Shaping a minibinder against a Rhizobiaceae lipoprotein

A phenylalanine sits on a loop of our target, a lipoprotein from Rhizobiaceae, its oily ring flanked by a polar serine and asparagine. Facing it is a 63-residue minibinder made of two helices joined by a loop.

The target sequence, possibly one domain of the protein: MLKLRSGAVSALVGCLALAACSSWSLTEPPAPPAYDVRSATVVADQAVPPVPPTLLSAINDHVNAAIAVTTRDTPLPKVALTIRVTDLRKGRSFNHDRNSAKINVDAASVDNGAVLAIASFDIVNYTQDPTAANDLMAEDVAARIRSIFVLKAPPLVN

The starting binder: QSELEEIEDFLYDIKRDLSRALADAPPGGNPAVFNIADRIQAIIDALDRELERRERRRRRRRQ

Co-folded model of the target and the binder:
Amino acid sequence: MLKLRSGAVSALVGCLALAACSSWSLTEPPAPPAYDVRSATVVADQAVPPVPPTLLSAINDHVNAAIAVTTRDTPLPKVALTIRVTDLRKGRSFNHDRNSAKINVDAASVDNGAVLAIASFDIVNYTQDPTAANDLMAEDVAARIRSIFVLKAPPLVN
Amino acid sequence: QSELEEIEDFLYDIKRDLSRALADAPPGGNPAVFNIADRIQAIIDALDRELERRERRRRRRRQ
Repeated sequence: MLKLRSGAVSALVGCLALAACSSWSLTEPPAPPAYDVRSATVVADQAVPPVPPTLLSAINDHVNAAIAVTTRDTPLPKVALTIRVTDLRKGRSFNHDRNSAKINVDAASVDNGAVLAIASFDIVNYTQDPTAANDLMAEDVAARIRSIFVLKAPPLVN
Repeated sequence: QSELEEIEDFLYDIKRDLSRALADAPPGGNPAVFNIADRIQAIIDALDRELERRERRRRRRRQ
């Protein structure tokens, strides 16, 4: 069984960082938007313990602020997002606090209610402060939704 | 064993820094960058499982 040395640790981490930098994010242009997002609603499952209202309101505020500053140059199907927070867990992983949730997003046509797109992803952070953990989770969710639906990040001046 | 903990700690720091950069990402985002973050998360989770196994074996040998 091969034992890792300090030099091997540095080389392994360096290889991971280089692979990440040279991966497809530099070779693929961002996809053009497919939808005109008009609104977003955030809901939670009936979990025990309940999803904190502050987490839901933070996600709501970040996503709707991004919607408000985003314009479309061409006509696109208008959608309303439903963002579901499920499986919120606050626990431990080996020697670290671990905060995680599953996020599901439906994009439904404003015109007829048909679901046109579905997205899902997990968010994880290791922040010990519960308030900071929820804030970081909300920022992570909003960043992924901005990426998926091609929304602008709102300015911080407001 | 302590080398694995060092790798895990470094990966935590990379994930944290990547998450901050992604929060400031321009419009259109970079789905591939989020995939990289997810791969880093999977490696961290695998290291956690291995470290827990090694700690459990170490405790049994002390019995």

All structures and outcomes here are computed, and none has been measured in a laboratory.

That phenylalanine is target F94, met at the start by binder E5, L51 and E52. Elsewhere, binder F34 and D38 lie against the target helix carrying R144, while binder Y12 and Q41 reach strand residue Y126 of the target. Every swap is made in the binder, and each mutant is compared with the baseline, the best design up to that point.

What happens with N35→R, at a position in the second helix that has no lasting contact with the target?

Result: Predicted binding is about the same, and the baseline stays. The arginine finds no steady partner either, which probably explains why the added charge matters so little.

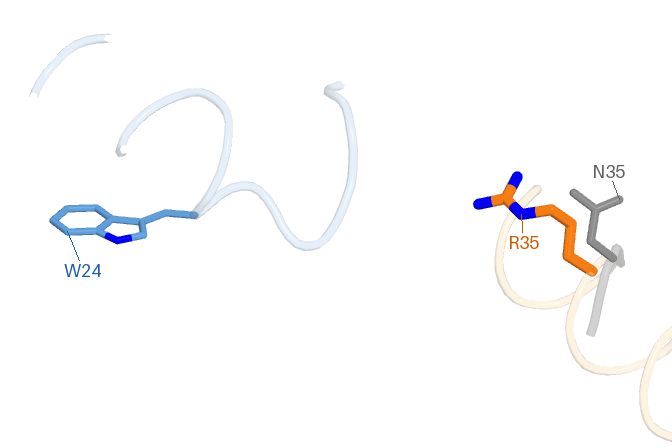
Binder swap N35→R is shown near target W24, with the old side chain gray, the new one orange and target residues blue. Each close-up shows one of several predicted models, with close polar atoms joined by dashes; the text follows the consensus of the predictions, so the two can differ.

How do Y12→S, G28→V, N30→L and Q41→F fare together? Binder Y12 rests against target H96 and Y126, and loop residues G28 and N30 graze the area around target S147. Binder Q41 touches target V124 and hydrogen-bonds to Y126.

Result: This mutant is expected to be a much weaker binder and is dropped. It cannot be placed reliably on the target. Losing an aromatic contact or crowding the strand could contribute, but no swap can be singled out.

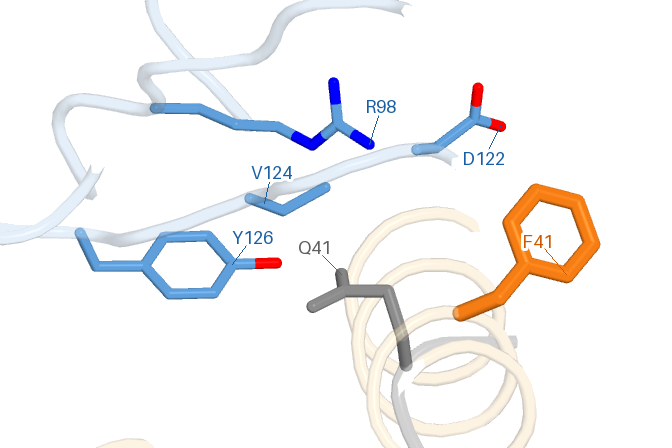
Q41→F is laid onto the earlier pose beside target R98, D122, V124 and Y126.

What about I7→W, P31→Q, R39→Y and Q41→Y? Binder I7 leans on target V9, P31 brushes target S147, R39 has no steady partner, and Q41 meets target V124 and Y126.

Result: A weaker binder is expected, so the baseline holds. The bound arrangement is uncertain. The large new rings may be hard to accommodate, though there are no dependable contacts to confirm it.

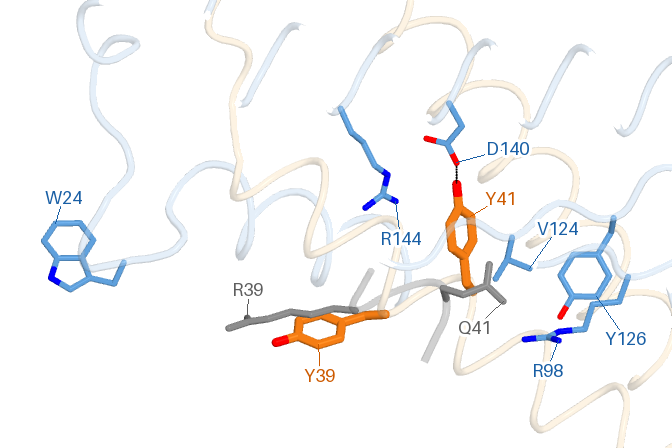
Q41→Y and R39→Y appear with target W24, R98, V124, Y126, D140 and R144.

Does G29→N change anything, given that this loop glycine only skims target S147?

Result: The mutant is expected to bind about as well and is not kept. The asparagine settles against target S147 and binder D9 gains a hydrogen bond to target H96, while binder I36 leaves target A20. These changes may cancel out.

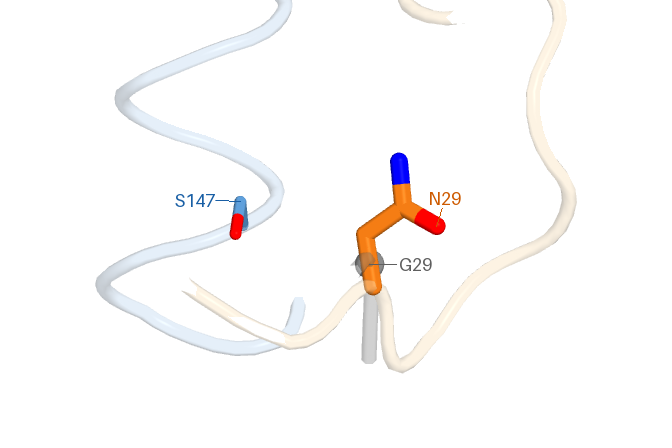
G29→N is shown beside target S147.

Binder V33, early in the second helix, makes only glancing contact with target S25. What does V33→Q do?

Result: We expect a much weaker binder, and valine stays. No trustworthy placement emerges, and the faint original contact does not explain so large a loss. Perhaps the position needs a compact nonpolar side chain.

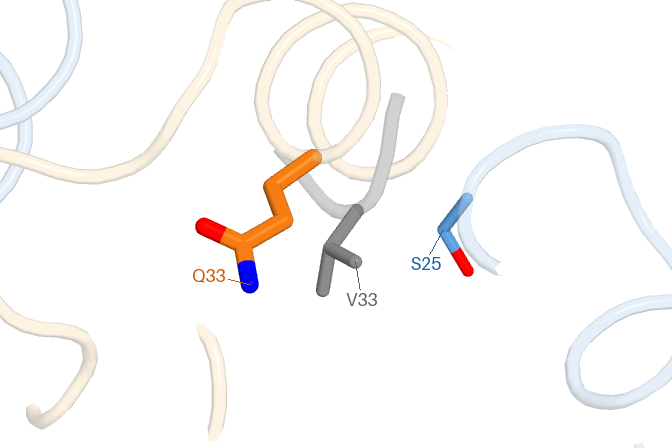
V33→Q is overlaid on the earlier pose near target S25.

Where do E3→Y, F34→W, D45→Y and L51→V lead? Binder E3 lies against target L4 and R5, and F34 against target A143, R144 and S147. Binder D45 forms a salt bridge with target R98, and L51 touches target F94.

Result: The combination is expected to be a much weaker binder and is set aside. Its position on the target is unresolved. Tyrosine cannot preserve the salt bridge, and tryptophan may overfill the phenylalanine's space, but the effects cannot be separated.

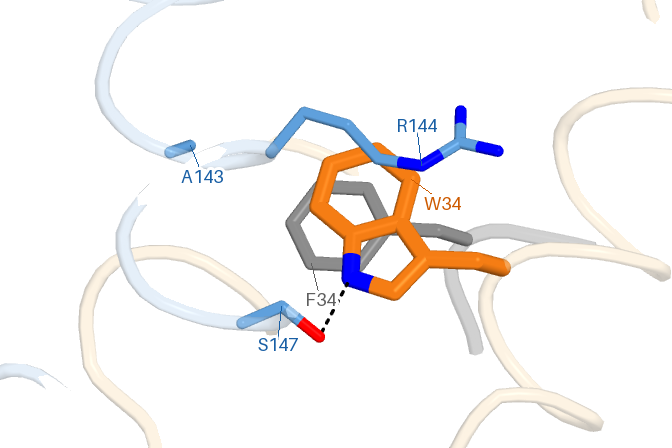
F34→W is shown with target A143, R144 and S147.

What would you predict for D9→N, S19→T, G29→N and Q41→T? The first three old residues lightly touch target H96, D140 and S147, respectively. Binder Q41 contacts target V124 and Y126, with a hydrogen bond to the latter.

Result: This mutant is expected to be a stronger binder, and all four swaps enter the baseline. Binder T19 rests on target L136 and D140, and T41 keeps target V124 while giving up Y126. Binder N9 has no steady partner, and N29 makes only light contacts. Elsewhere, binder I44 reaches target Y126, and binder R20 meets target L136 and forms a salt bridge with E139. A shorter residue at 41 may let the helices seat better, although this mutant alone cannot assign the credit.

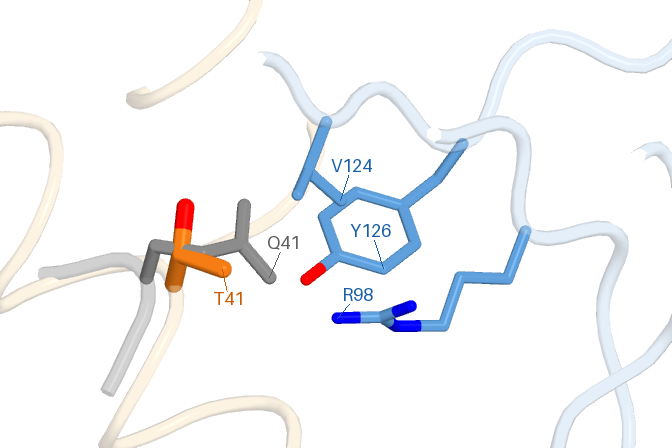
Q41→T appears beside target R98, V124 and Y126.

Binder D38 forms a salt bridge with target R144. How does D38→M fare?

Result: A much weaker binder is expected, so aspartate remains. The mutant has no dependable bound structure. Uncharged methionine cannot balance the arginine, which suggests that the charge pair matters here.

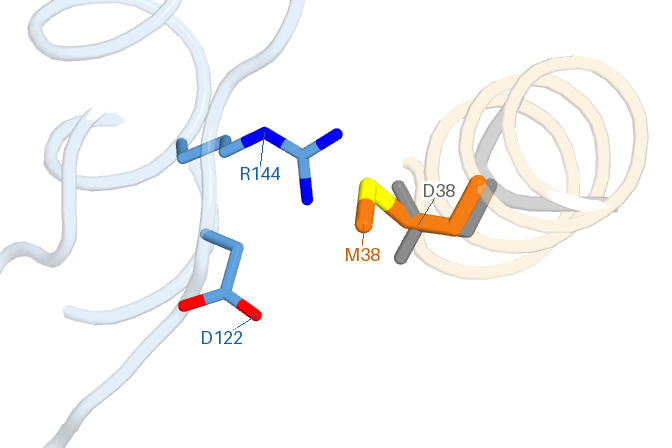
D38→M is laid onto the earlier pose with target D122 and R144.

What follows from reversing a charge with E55→R, where the glutamate in the second helix lies against target F94?

Result: The mutant is expected to be a stronger binder and becomes the baseline. Arginine keeps the contact with the ring, while hydrogen bonds appear from binder Y12 to target S93 and from binder D48 to the backbone of target F94. A long, positive side chain plausibly suits an electron-rich ring better than a negative one does.

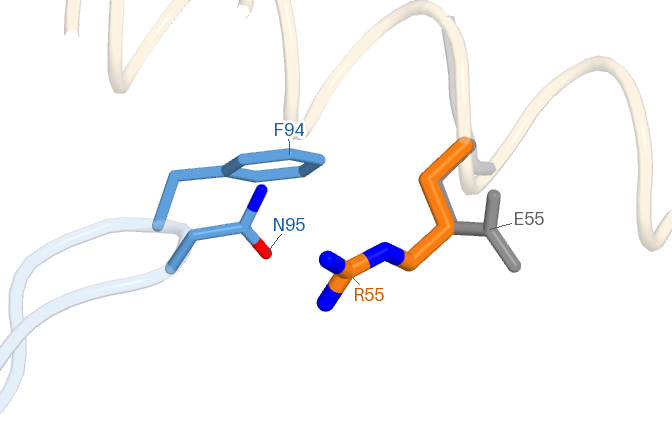
E55→R is shown near target F94 and N95, with the old binder laid onto the new pose.

In this baseline, binder V33 has no persistent target contact. What happens with V33→G?

Result: Expect a much weaker binder, one that cannot be positioned with confidence. Valine is retained. Contacts again offer no explanation, but since glutamine and glycine both do badly, valine's nonpolar bulk may support the local shape of the binder.

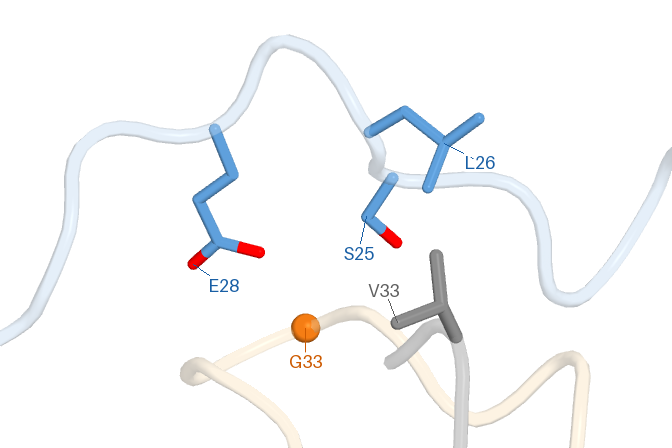
V33→G is overlaid on the earlier pose near target S25, L26 and E28.

How about R20→H, G28→I, F34→E and D48→L? Binder R20 engages target L136 and E139, G28 grazes target P30, and F34 covers target A143, R144 and S147. Binder D48 hydrogen-bonds to target S93 and the F94 backbone.

Result: This set is expected to give a much weaker binder and is discarded. No reliable arrangement is found. A salt bridge, hydrogen bonds and an aromatic contact are all put at risk, and any of them could account for the drop.

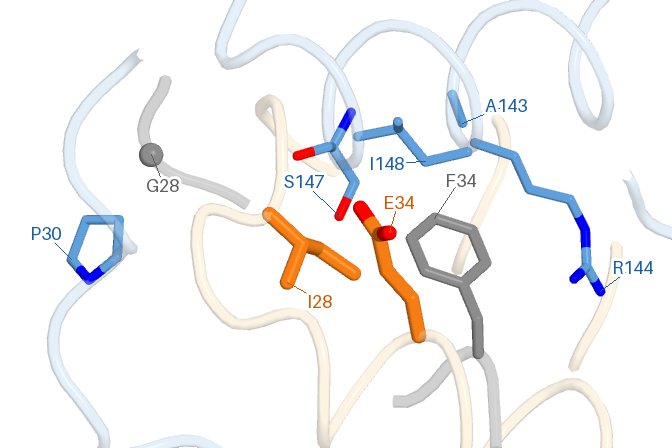
F34→E and G28→I are laid onto the earlier pose with target P30, A143, R144, S147 and I148.

What does F34→Q do by itself, replacing the ring that lies on target A143, R144 and S147?

Result: The mutant is expected to be a much weaker binder, so phenylalanine stays. Glutamine holds on to target R144 alone. Binder K15 trades its hydrogen bond to the target V124 backbone for contact with Y126, and binder D48 no longer nestles against target F94. The broad nonpolar ring seems to cover this helix in a way that a flexible amide cannot.

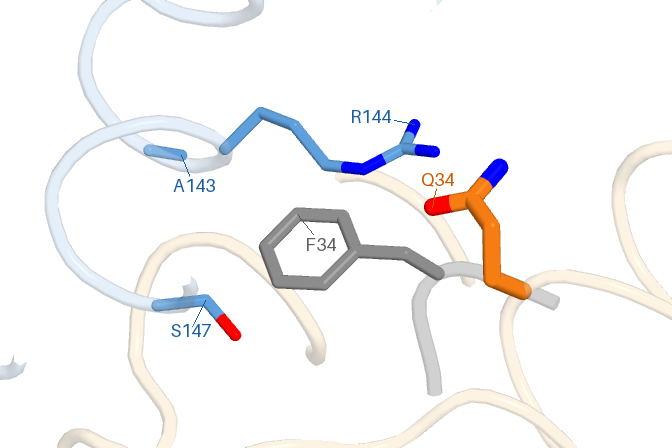
F34→Q appears with target A143, R144 and S147.

Binder E52 now only brushes target F94. Does shortening it with E52→D matter?

Result: No real change in binding is expected, and the baseline stands. Aspartate keeps both the charge and the faint contact, so length probably counts for little here.

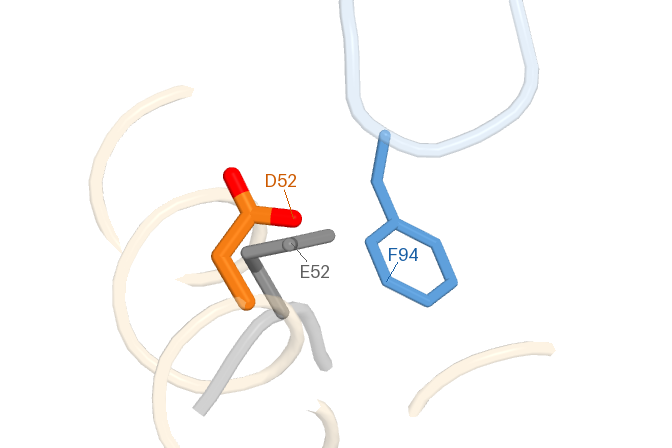
E52→D is shown beside target F94.

What comes of E3→R, Y12→V, G28→L and R55→P? Binder E3 and G28 skim target V9 and P30, respectively. Binder Y12 hydrogen-bonds to target S93 and rests on H96 and Y126, while binder R55 meets target F94.

Result: The mutant is expected to be neither a stronger nor a weaker binder, and it is not adopted. Binder V12 still touches target Y126, the other new residues have no steady contacts, and binder E8 gains target H96. That gain may compensate in part, but the contacts do not fully explain the tolerance, especially as proline tends to disrupt helices.

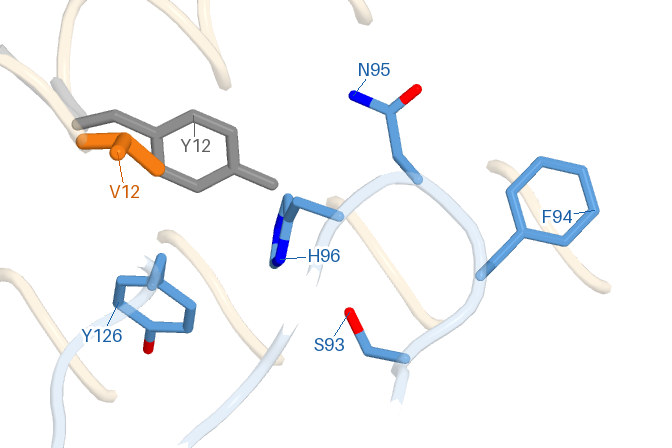
Y12→V appears with target S93, F94, N95, H96 and Y126.

And E3→Q, T19→V, N30→L and D48→S? Binder E3 grazes target V9, T19 lies on target L136 and D140, and N30 brushes target T27, E28 and S147. Binder D48 touches and hydrogen-bonds to target S93 and F94.

Result: We expect a weaker binder and keep the baseline. Binder S48 retains target S93 but loses F94, and binder V19 retains only target D140. Binder Q3 and L30 make little or no contact. Binder R55 gains a hydrogen bond to target N95, while Y12 loses its bond to target S93. A looser hold around the target's F94 loop is one possible cause among several.

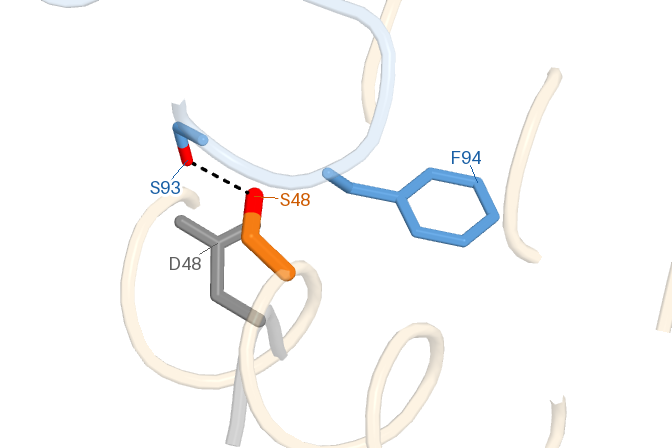
D48→S is shown with target S93 and F94.

Binder T41 sits against target V124. What if T41→Q restores the starting residue?

Result: The reversal is expected to be a weaker binder, so threonine stays. Glutamine recovers its hydrogen bond to target Y126, but the binder shifts. Its Y12 loses the bond to target S93, and its T19 and R20 both leave target L136. This isolates a benefit of threonine and suggests that a longer side chain wins a local bond at the cost of the wider fit.

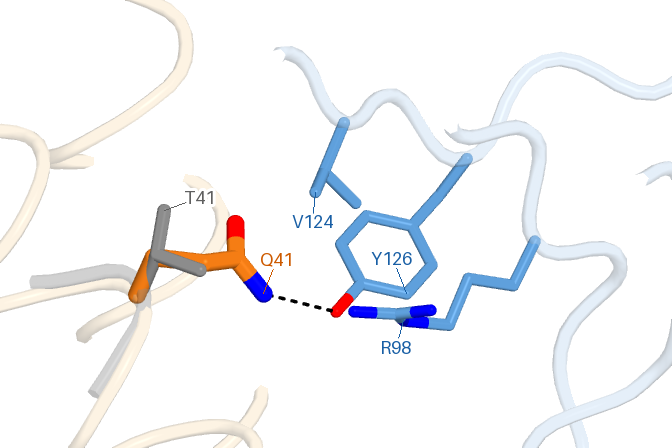
T41→Q appears beside target R98, V124 and Y126.

Binder E8, in the first helix, lightly touches target S93 and F94. What does E8→L bring?

Result: This mutant is expected to be a much stronger binder and becomes the baseline. Leucine presses against target F94. Binder Y12 now reaches that ring too and hydrogen-bonds to the target S93 backbone, while binder K15 gains target Y126. In exchange, binder T19 leaves target L136, A23 leaves target E139, and D48 loses its hydrogen bond to target S93. Surrounding the ring with nonpolar surface probably outweighs those losses.

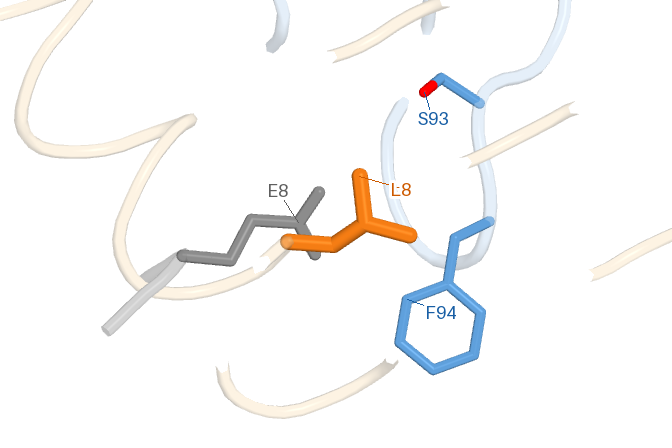
E8→L is shown with target S93 and F94.

That mutant is the best design overall and is expected to be a much stronger binder than the start. It carries E8→L, D9→N, S19→T, G29→N, Q41→T and E55→R, and its interface is modelled with confidence.

Its sequence: QSELEEILNFLYDIKRDLTRALADAPPGNNPAVFNIADRITAIIDALDRELERRRRRRRRRRQ

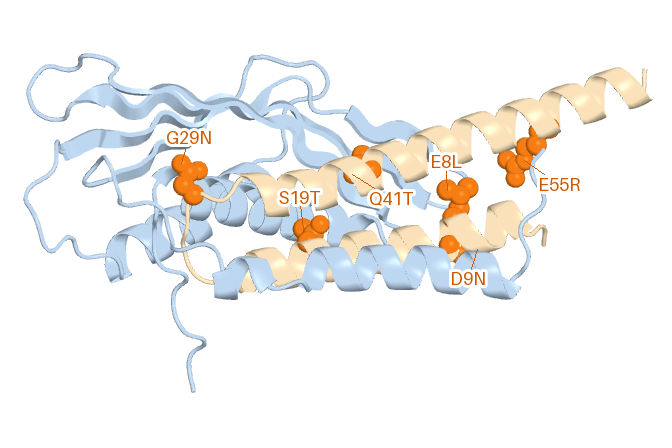
The whole final complex shows the target in pale blue and the binder in pale orange, with side chains that differ from the start as orange spheres.

So what does this target want from a binder? The predictions favor enclosing target F94, with a nonpolar leucine at binder position 8 and an arginine at 55, each preferred to glutamate. Binder Y12 and D48 add hydrogen bonds there, although neither is tested alone and one mutant loses the tyrosine without an overall cost. Against the target helix carrying R144, they favor phenylalanine at binder position 34 and a negative charge at 38. Beside target V124, they favor a compact threonine at 41, and they keep valine at 33, which rests on target W24 in the final model.

The predictions argue against a polar replacement at binder position 34, removing the charge at 38, a long side chain at 41, and glycine or glutamine at 33. They also favor judging each swap by the whole interface, since a new hydrogen bond can accompany a poorer fit, and a residue with almost no contact can still matter greatly.